Client: How can a binder grip a helical surface where small serines and a few greasy side chains lie among acidic groups? My target is a methyl-accepting chemotaxis protein from Rhodococcus, possibly just one domain of it.

Target sequence: MRGGVEGDFGRAAQQIGSAAVSAQLSLQVFADGRNTTAATDTALSDMLEEVDQAVSATADREVDTPDQGTLRAEVLQAANTVTGQIIRGRDIVAGVGEQTELTAVAAELGRTGTELLDLGDRLEAAG

Starting minibinder, 73 residues: MLSAEEIIELIMEHAKLKKINDEEFEAKKEELIKKLKEAGDDPETIKQVIHLFKYIQKNGDPPLKRLYEQLMQ

Modelled complex:
């Protein structure tokens, strides 16, 4: 496993990406009628907690170079995007907003999550 | 194409073997790819599933595990 600042941001990106793809799956399961509103809300809230952990780890990580500062900002921005997507999905599940948006929100989560998992793999370099 | 529930089951059943050696990991990865291809899932879905499987095997993923447990109760 790769250490150092870039490695830490890679692990955070992977954590956020995993939460995003898991949220996509949660929304798809709900849309398929296989889980209740309450259970889906709980699952999505768990995924937000994963994102929050990665945010804390990323925000608290001191950097030594401007490039590392840029990378920290990119991971935090991606976390903010994923957080917003999960909250929107959770609102739709709870009946706030348009059910027709659910497929699009799930697709956005999958795309963003896969990009973050890819980023994390590149930053770890030791695959 | 597998449903979302089937994908979750597939990932979690394969990822349950924490602390497996590299040989076992690669065999499970190959098995996942084969099952997804046989189901007719497209390459982008297969890539997504394999990335998530790798992450979960390496780190664990409490949110997906809890979702899986909800579906399996």
């Amino acid at each position: 496993m790769r250490g150092g600042v870039e490695g830490d941001f890679g692990r955070a990106a992977q954590q956020i990406g995993s939460a995003a793809v898991s949220a996509q799956l949660s929304l798809q399961v709900f849309a398929d009628g296989r889980n209740t509103t309450a259970a889906t809300d709980t699952a999505l809230s768990d995924m937000l907690e994963e994102v929050d952990q990665a945010v804390s780890a990323t925000a608290d990580r001191e950097v030594d170079t401007p490039d590392q500062g840029t990378l920290r900002a990119e991971v935090l921005q991606a976390a903010n995007t994923v957080t917003g997507q999960i909250i929107r999905g959770r609102d739709i599940v709870a009946g706030v907003g348009e059910q027709t948006e659910l497929t699009a929100v799930a697709a956005e989560l999958g795309r963003t999550g896969t990009e973050l998992l890819d980023l994390g793999d590149r930053l770890e370099a030791a695959g | 194409m597998l449903s979302a529930e089937e994908i979750i089951e597939l990932i979690m059943e394969h990822a349950k073997l924490k602390k497996i050696n590299d040989e076992e990991f690669e065999a499970k990865k190959e098995e996942l790819i084969k099952k997804l291809k046989e189901a007719g899932d497209d390459p982008e879905t297969i890539k997504q599933v394999i990335h998530l499987f790798k992450y979960i095997q390496k780190n664990g993923d409490p949110p997906l595990k809890r979702l899986y447990e909800q579906l399996m109760q």

Consultant: It has to cover the nonpolar patches while leaving polar groups a partner or access to water. Every structure and binding effect I describe is computed, not measured. Each design is compared with the reference, the best one so far.

Client: Binder I8, in helix 1, rests against target L25. What does I8->G do?

Consultant: It is predicted to diminish binding sharply, and no reliable bound arrangement emerges. Glycine probably costs both nonpolar contact and helix stability.

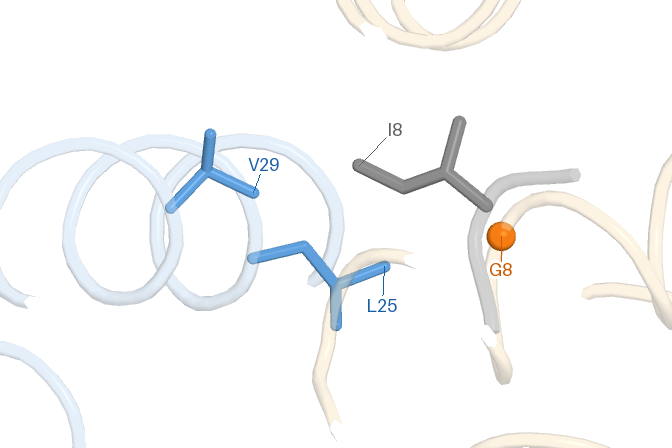
I8->G near target L25 and V29, with the old side chain gray, the new residue orange and the target's residues blue. Dashes in these pictures mark polar contacts in a single prediction; the discussion ignores those that don't recur across predictions.

Client: And L71->R, where the helix 4 leucine touches target V29 and R34?

Consultant: The predicted effect is negative. Arginine hydrogen-bonds to the R34 backbone and touches target N35, but leaves V29, while binder Q70 loses its bond to N35. Placing a positive charge beside R34 likely adds to the cost.

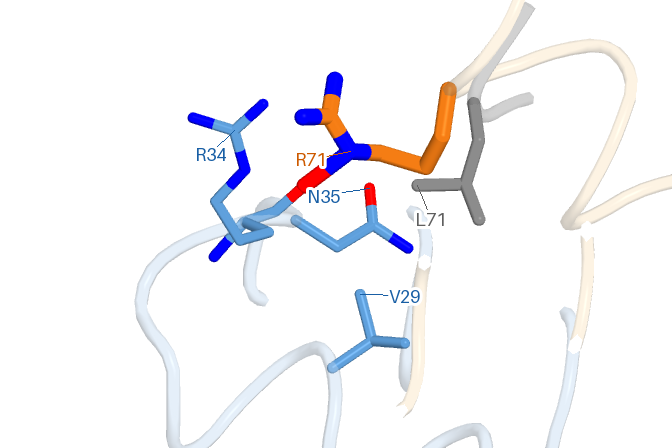
L71->R with target V29, R34 and N35.

Client: In helix 3, Q48 touches target V21 and hydrogen-bonds to Q24, while Y55 lies over target Q14, Q15 and S18. What about Q48->F with Y55->F?

Consultant: Together their predicted effect is strongly negative, with no dependable placement. Both remove polar groups that may suit this surface, but I cannot separate their shares.

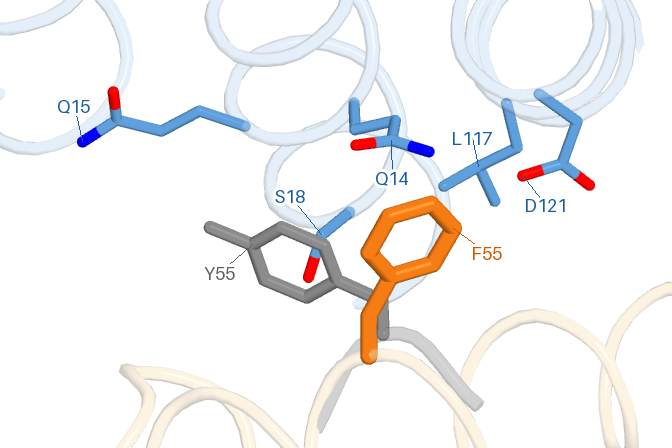
Y55->F overlaid on the earlier pose, with target Q14, Q15 and S18.

Client: L64, in helix 4, contacts target S22. How does L64->N fare?

Consultant: It is predicted to diminish binding greatly. The binder finds no convincing position, perhaps because a polar amide cannot replace leucine's nonpolar packing.

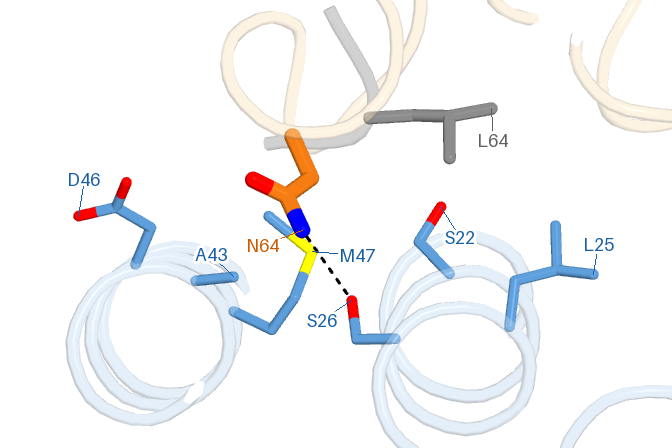
L64->N near target S22, L25, S26 and M47.

Client: Suppose we pair K54->H with D61->Q. The lysine grazes target D121, and the loop aspartate hydrogen-bonds to target S18 and S22.

Consultant: The pair has a negative predicted effect. H54 still only grazes D121, Q61 holds no lasting contact, and binder P63 trades target D46 for A19 and S22. Losing the serine bonds is a plausible cause, though neither change is isolated.

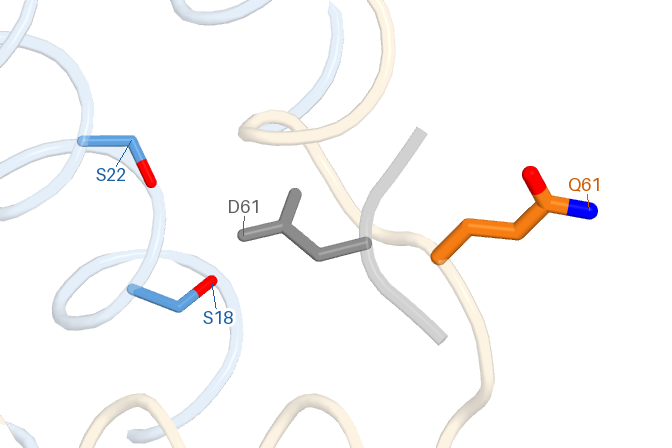
D61->Q with target S18 and S22.

Client: Back at the leucine against target S22, what does L64->A give?

Consultant: A strongly negative predicted effect, with no trustworthy complex. Since alanine and asparagine both fall short, the position seems to need bulk as well as nonpolar character.

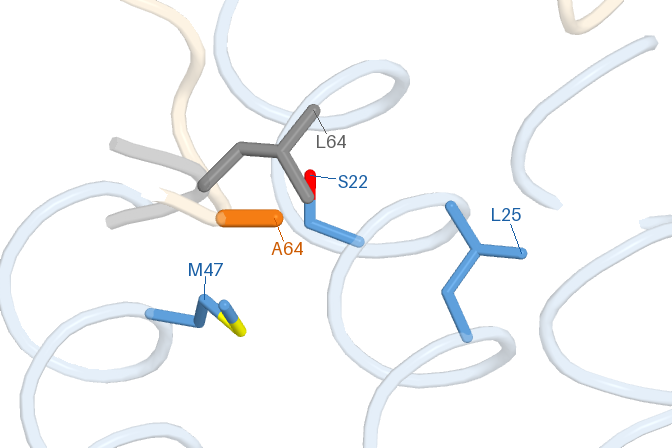
L64->A near target S22, L25 and M47.

Client: In helix 3, H51 lies against target L117 and D118 and hydrogen-bonds to D118 and D121. Binder K58 forms a salt bridge with target E124. What of H51->N plus K58->M?

Consultant: They are predicted to diminish binding severely, leaving the placement uncertain. Removing the ring, the positive charge or both could weaken the hold on this acidic stretch.

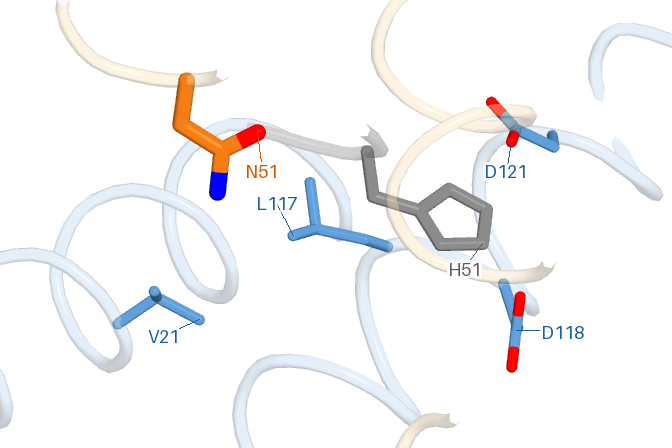
H51->N overlaid on the earlier pose, with target L117, D118 and D121.

Client: What if that same histidine takes H51->Y, alongside Q57->V at a helix 3 position with no regular target contact?

Consultant: This is predicted to boost binding, and both changes enter the reference. Y51 spreads across target T114, L117, D118 and D121 and keeps the D118 hydrogen bond, although binder K47 loses its salt bridge to D118. The broader ring is the likely reason, but V57, still off the target, could help indirectly.

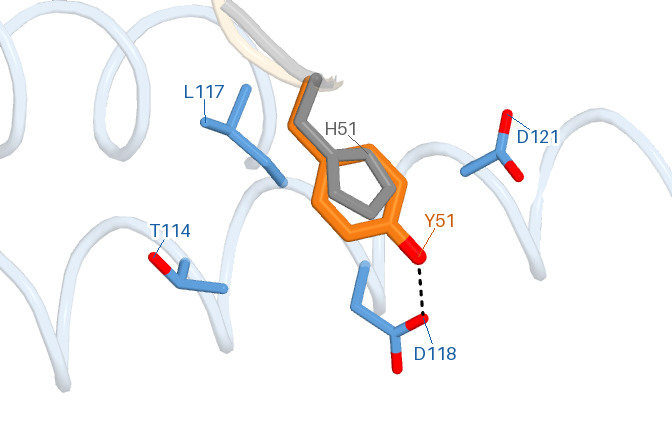
H51->Y with target T114, L117, D118 and D121.

Client: Binder I8 still meets target L25, and binder L71 now touches target V29 and N35. How about I8->T with L71->E?

Consultant: The predicted effect is heavily negative, and no clear binding mode appears. Both put polar groups against nonpolar partners, so either could be responsible.

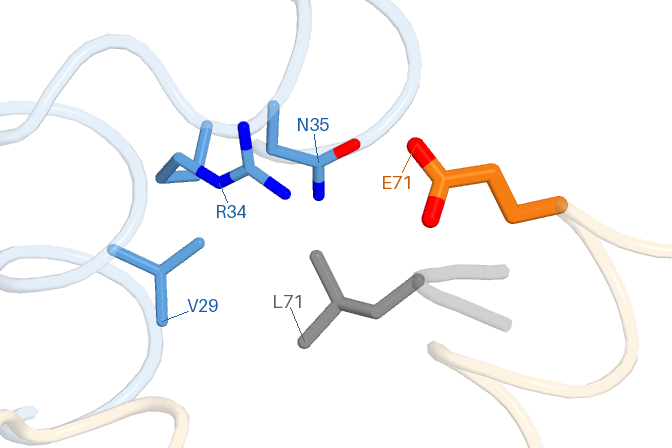
L71->E overlaid on the earlier pose, with target V29, R34 and N35.

Client: In this reference, binder K58 leans on target M1. What follows from K58->N?

Consultant: It is predicted to diminish binding substantially. N58 merely brushes target Q14, and the binder shifts, losing contacts that include its I7 with target L25 and its Y51 with target T114. Lysine's reach and charge may help set the orientation.

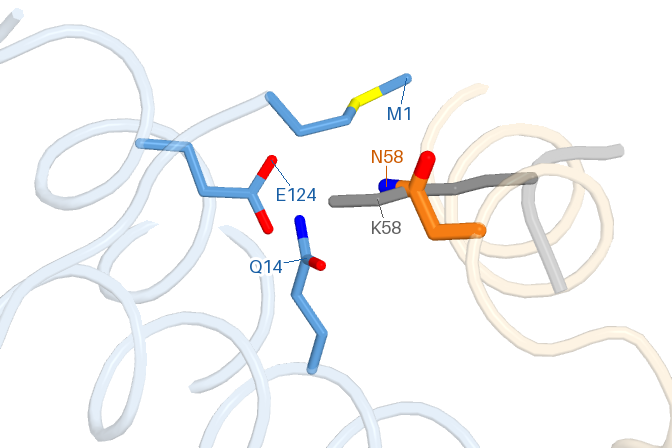
K58->N with target M1, Q14 and E124.

Client: The loop residue D61 has no stable target contact in the current reference. What about D61->F?

Consultant: The predicted effect is positive, so F61 joins Y51 and V57 in the reference. Its ring covers target S18, A19, S22 and E50, while binder L64 eases off S22 and binder A4 gains target L25. The small serines and alanine probably leave a shallow surface that a flat ring can fill.

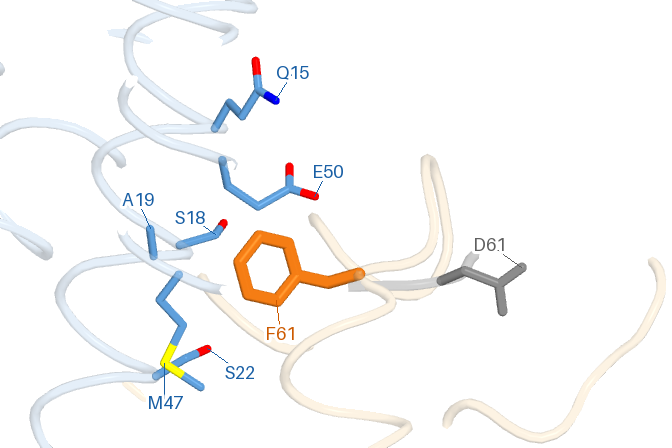
D61->F with target S18, A19, S22 and E50.

Client: And M12->V, at a helix 1 position that does not engage the target?

Consultant: The predicted effect is about neutral, so the reference stands. Valine also stays clear of the target, which may explain it, although binder K47 loses touch with target T114.

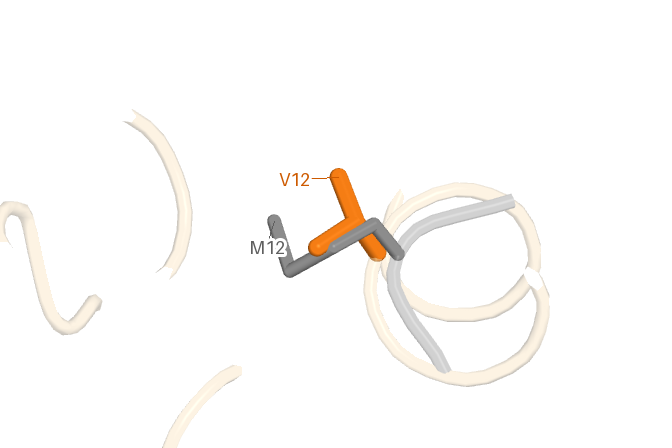
M12->V, with no target residue near enough to draw.

Client: Neither E31 in helix 2 nor V49 in helix 3 has a lasting target contact. What do E31->D and V49->A do together?

Consultant: They are predicted to diminish binding drastically, with no credible complex. Interface contacts do not explain this; the binder's own fold may suffer.

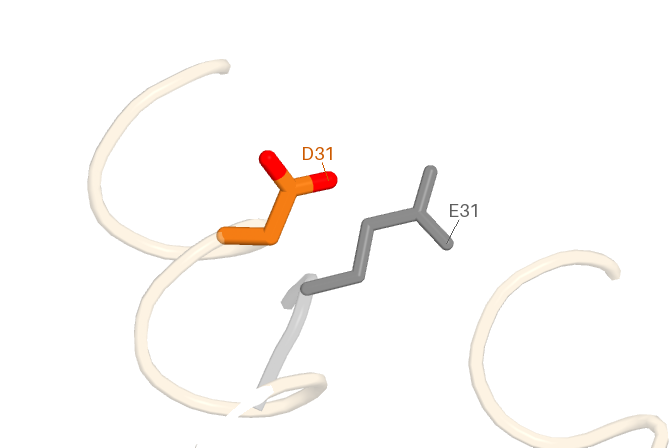
E31->D, with no target residue within drawing range.

Client: K29, in helix 2, is also off the interface. How does K29->R compare?

Consultant: Predicted binding is essentially unchanged, and the reference keeps lysine. Arginine finds no target partner either, and presumably serves equally well by preserving the charge.

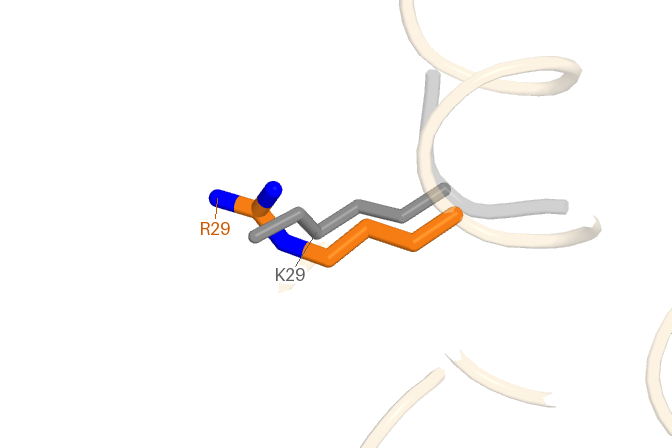
K29->R, with no target residue close enough to show.

Client: Binder L52 sits against target S18 and V21, while binder L64 now just skims target S22. What about L52->F with L64->V?

Consultant: Their predicted effect is very negative, and the binder has no well-defined seat. Phenylalanine might crowd the target helix, or valine might underfill the space that leucine occupies.

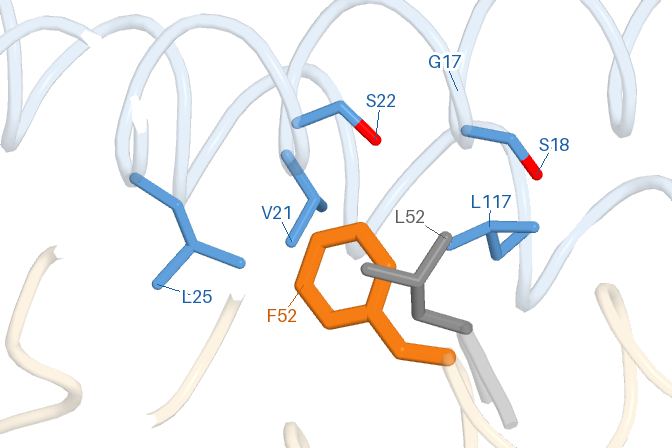
L52->F overlaid on the earlier pose, with target S18, V21 and S22.

Client: Binder Y51 covers target T114, L117, D118 and D121 and hydrogen-bonds to D118. What happens with Y51->Q?

Consultant: The predicted effect is roughly neutral, and tyrosine stays. Glutamine keeps only the L117 contact and the D118 hydrogen bond, and binder K47 slips off target T114. Those retained interactions may be the ones that matter, so ring size looks less important than it first seemed, at least with F61 present.

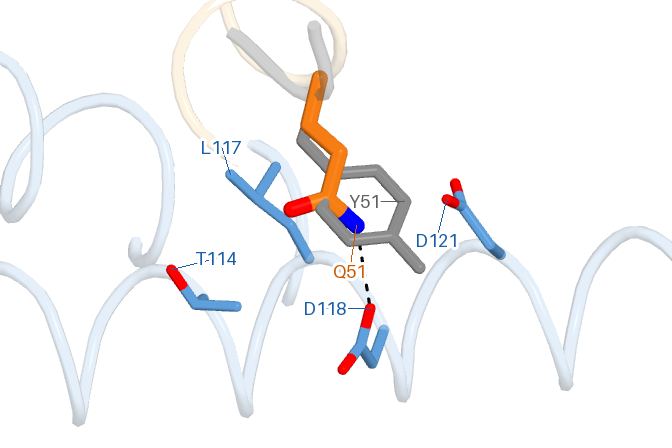
Y51->Q with target T114, L117, D118 and D121.

Client: In helix 4, L64 lightly touches target S22 and Q70 hydrogen-bonds to target N35. What do L64->A and Q70->M yield?

Consultant: The combination is predicted to diminish binding steeply, with no reliable placement. Methionine gives up the amide that bonds to N35, but L64->A was very costly alone in the starting design and could suffice here.

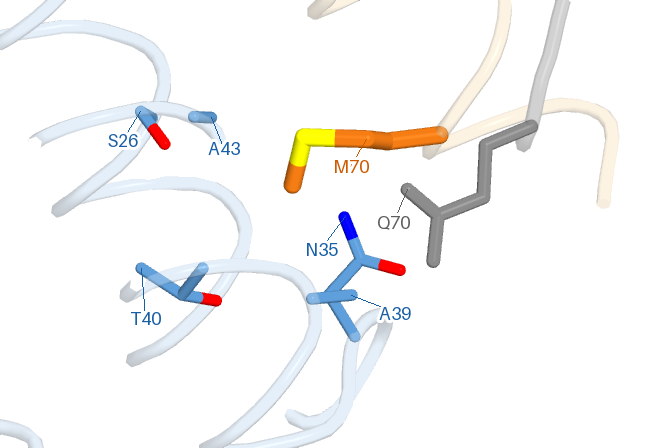
Q70->M near target S26, N35 and A39.

Client: Which design comes out best overall?

Consultant: The one carrying H51->Y, Q57->V and D61->F. Together these are predicted to boost binding greatly over the start, and the interface is modelled with confidence.

Its sequence: MLSAEEIIELIMEHAKLKKINDEEFEAKKEELIKKLKEAGDDPETIKQVIYLFKYIVKNGFPPLKRLYEQLMQ

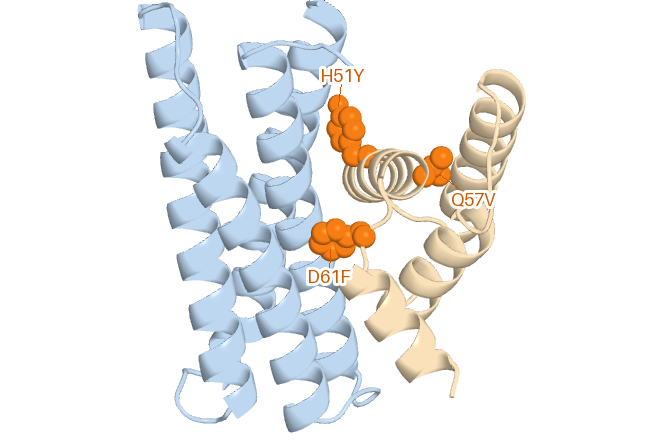
The whole final complex, with the target pale blue, the binder pale orange and the changed side chains Y51, V57 and F61 as orange spheres.

Client: So what does this target want from a binder?

Consultant: The predictions favor nonpolar cover along the target helix running through S18, V21, L25 and V29. The binder supplies it with I8, L52 and L71, assisted by A4, I7 and L67, and with an aromatic ring at position 61 over target A19 and the neighboring serines. They also favor leucine at binder position 64, perhaps as structural support, since its direct contact is slight.

On the target's acidic stretch, they favor a side chain at binder position 51 that reaches L117 and hydrogen-bonds to D118, as tyrosine and glutamine both do. Complementary charges surround these contacts in the final model: binder K54, K58, R66 and E5 pair with target D121, E124, D46 and R34, respectively. Of those, only K58 is supported by a change made alone.

The predictions argue against glycine at binder position 8, small or polar residues at 64, asparagine at 58, and a positive charge at 71 beside target R34. Paired changes also suggest caution about adding phenylalanine at 48, 52 or 55, and about assuming that residues away from the interface are free to change.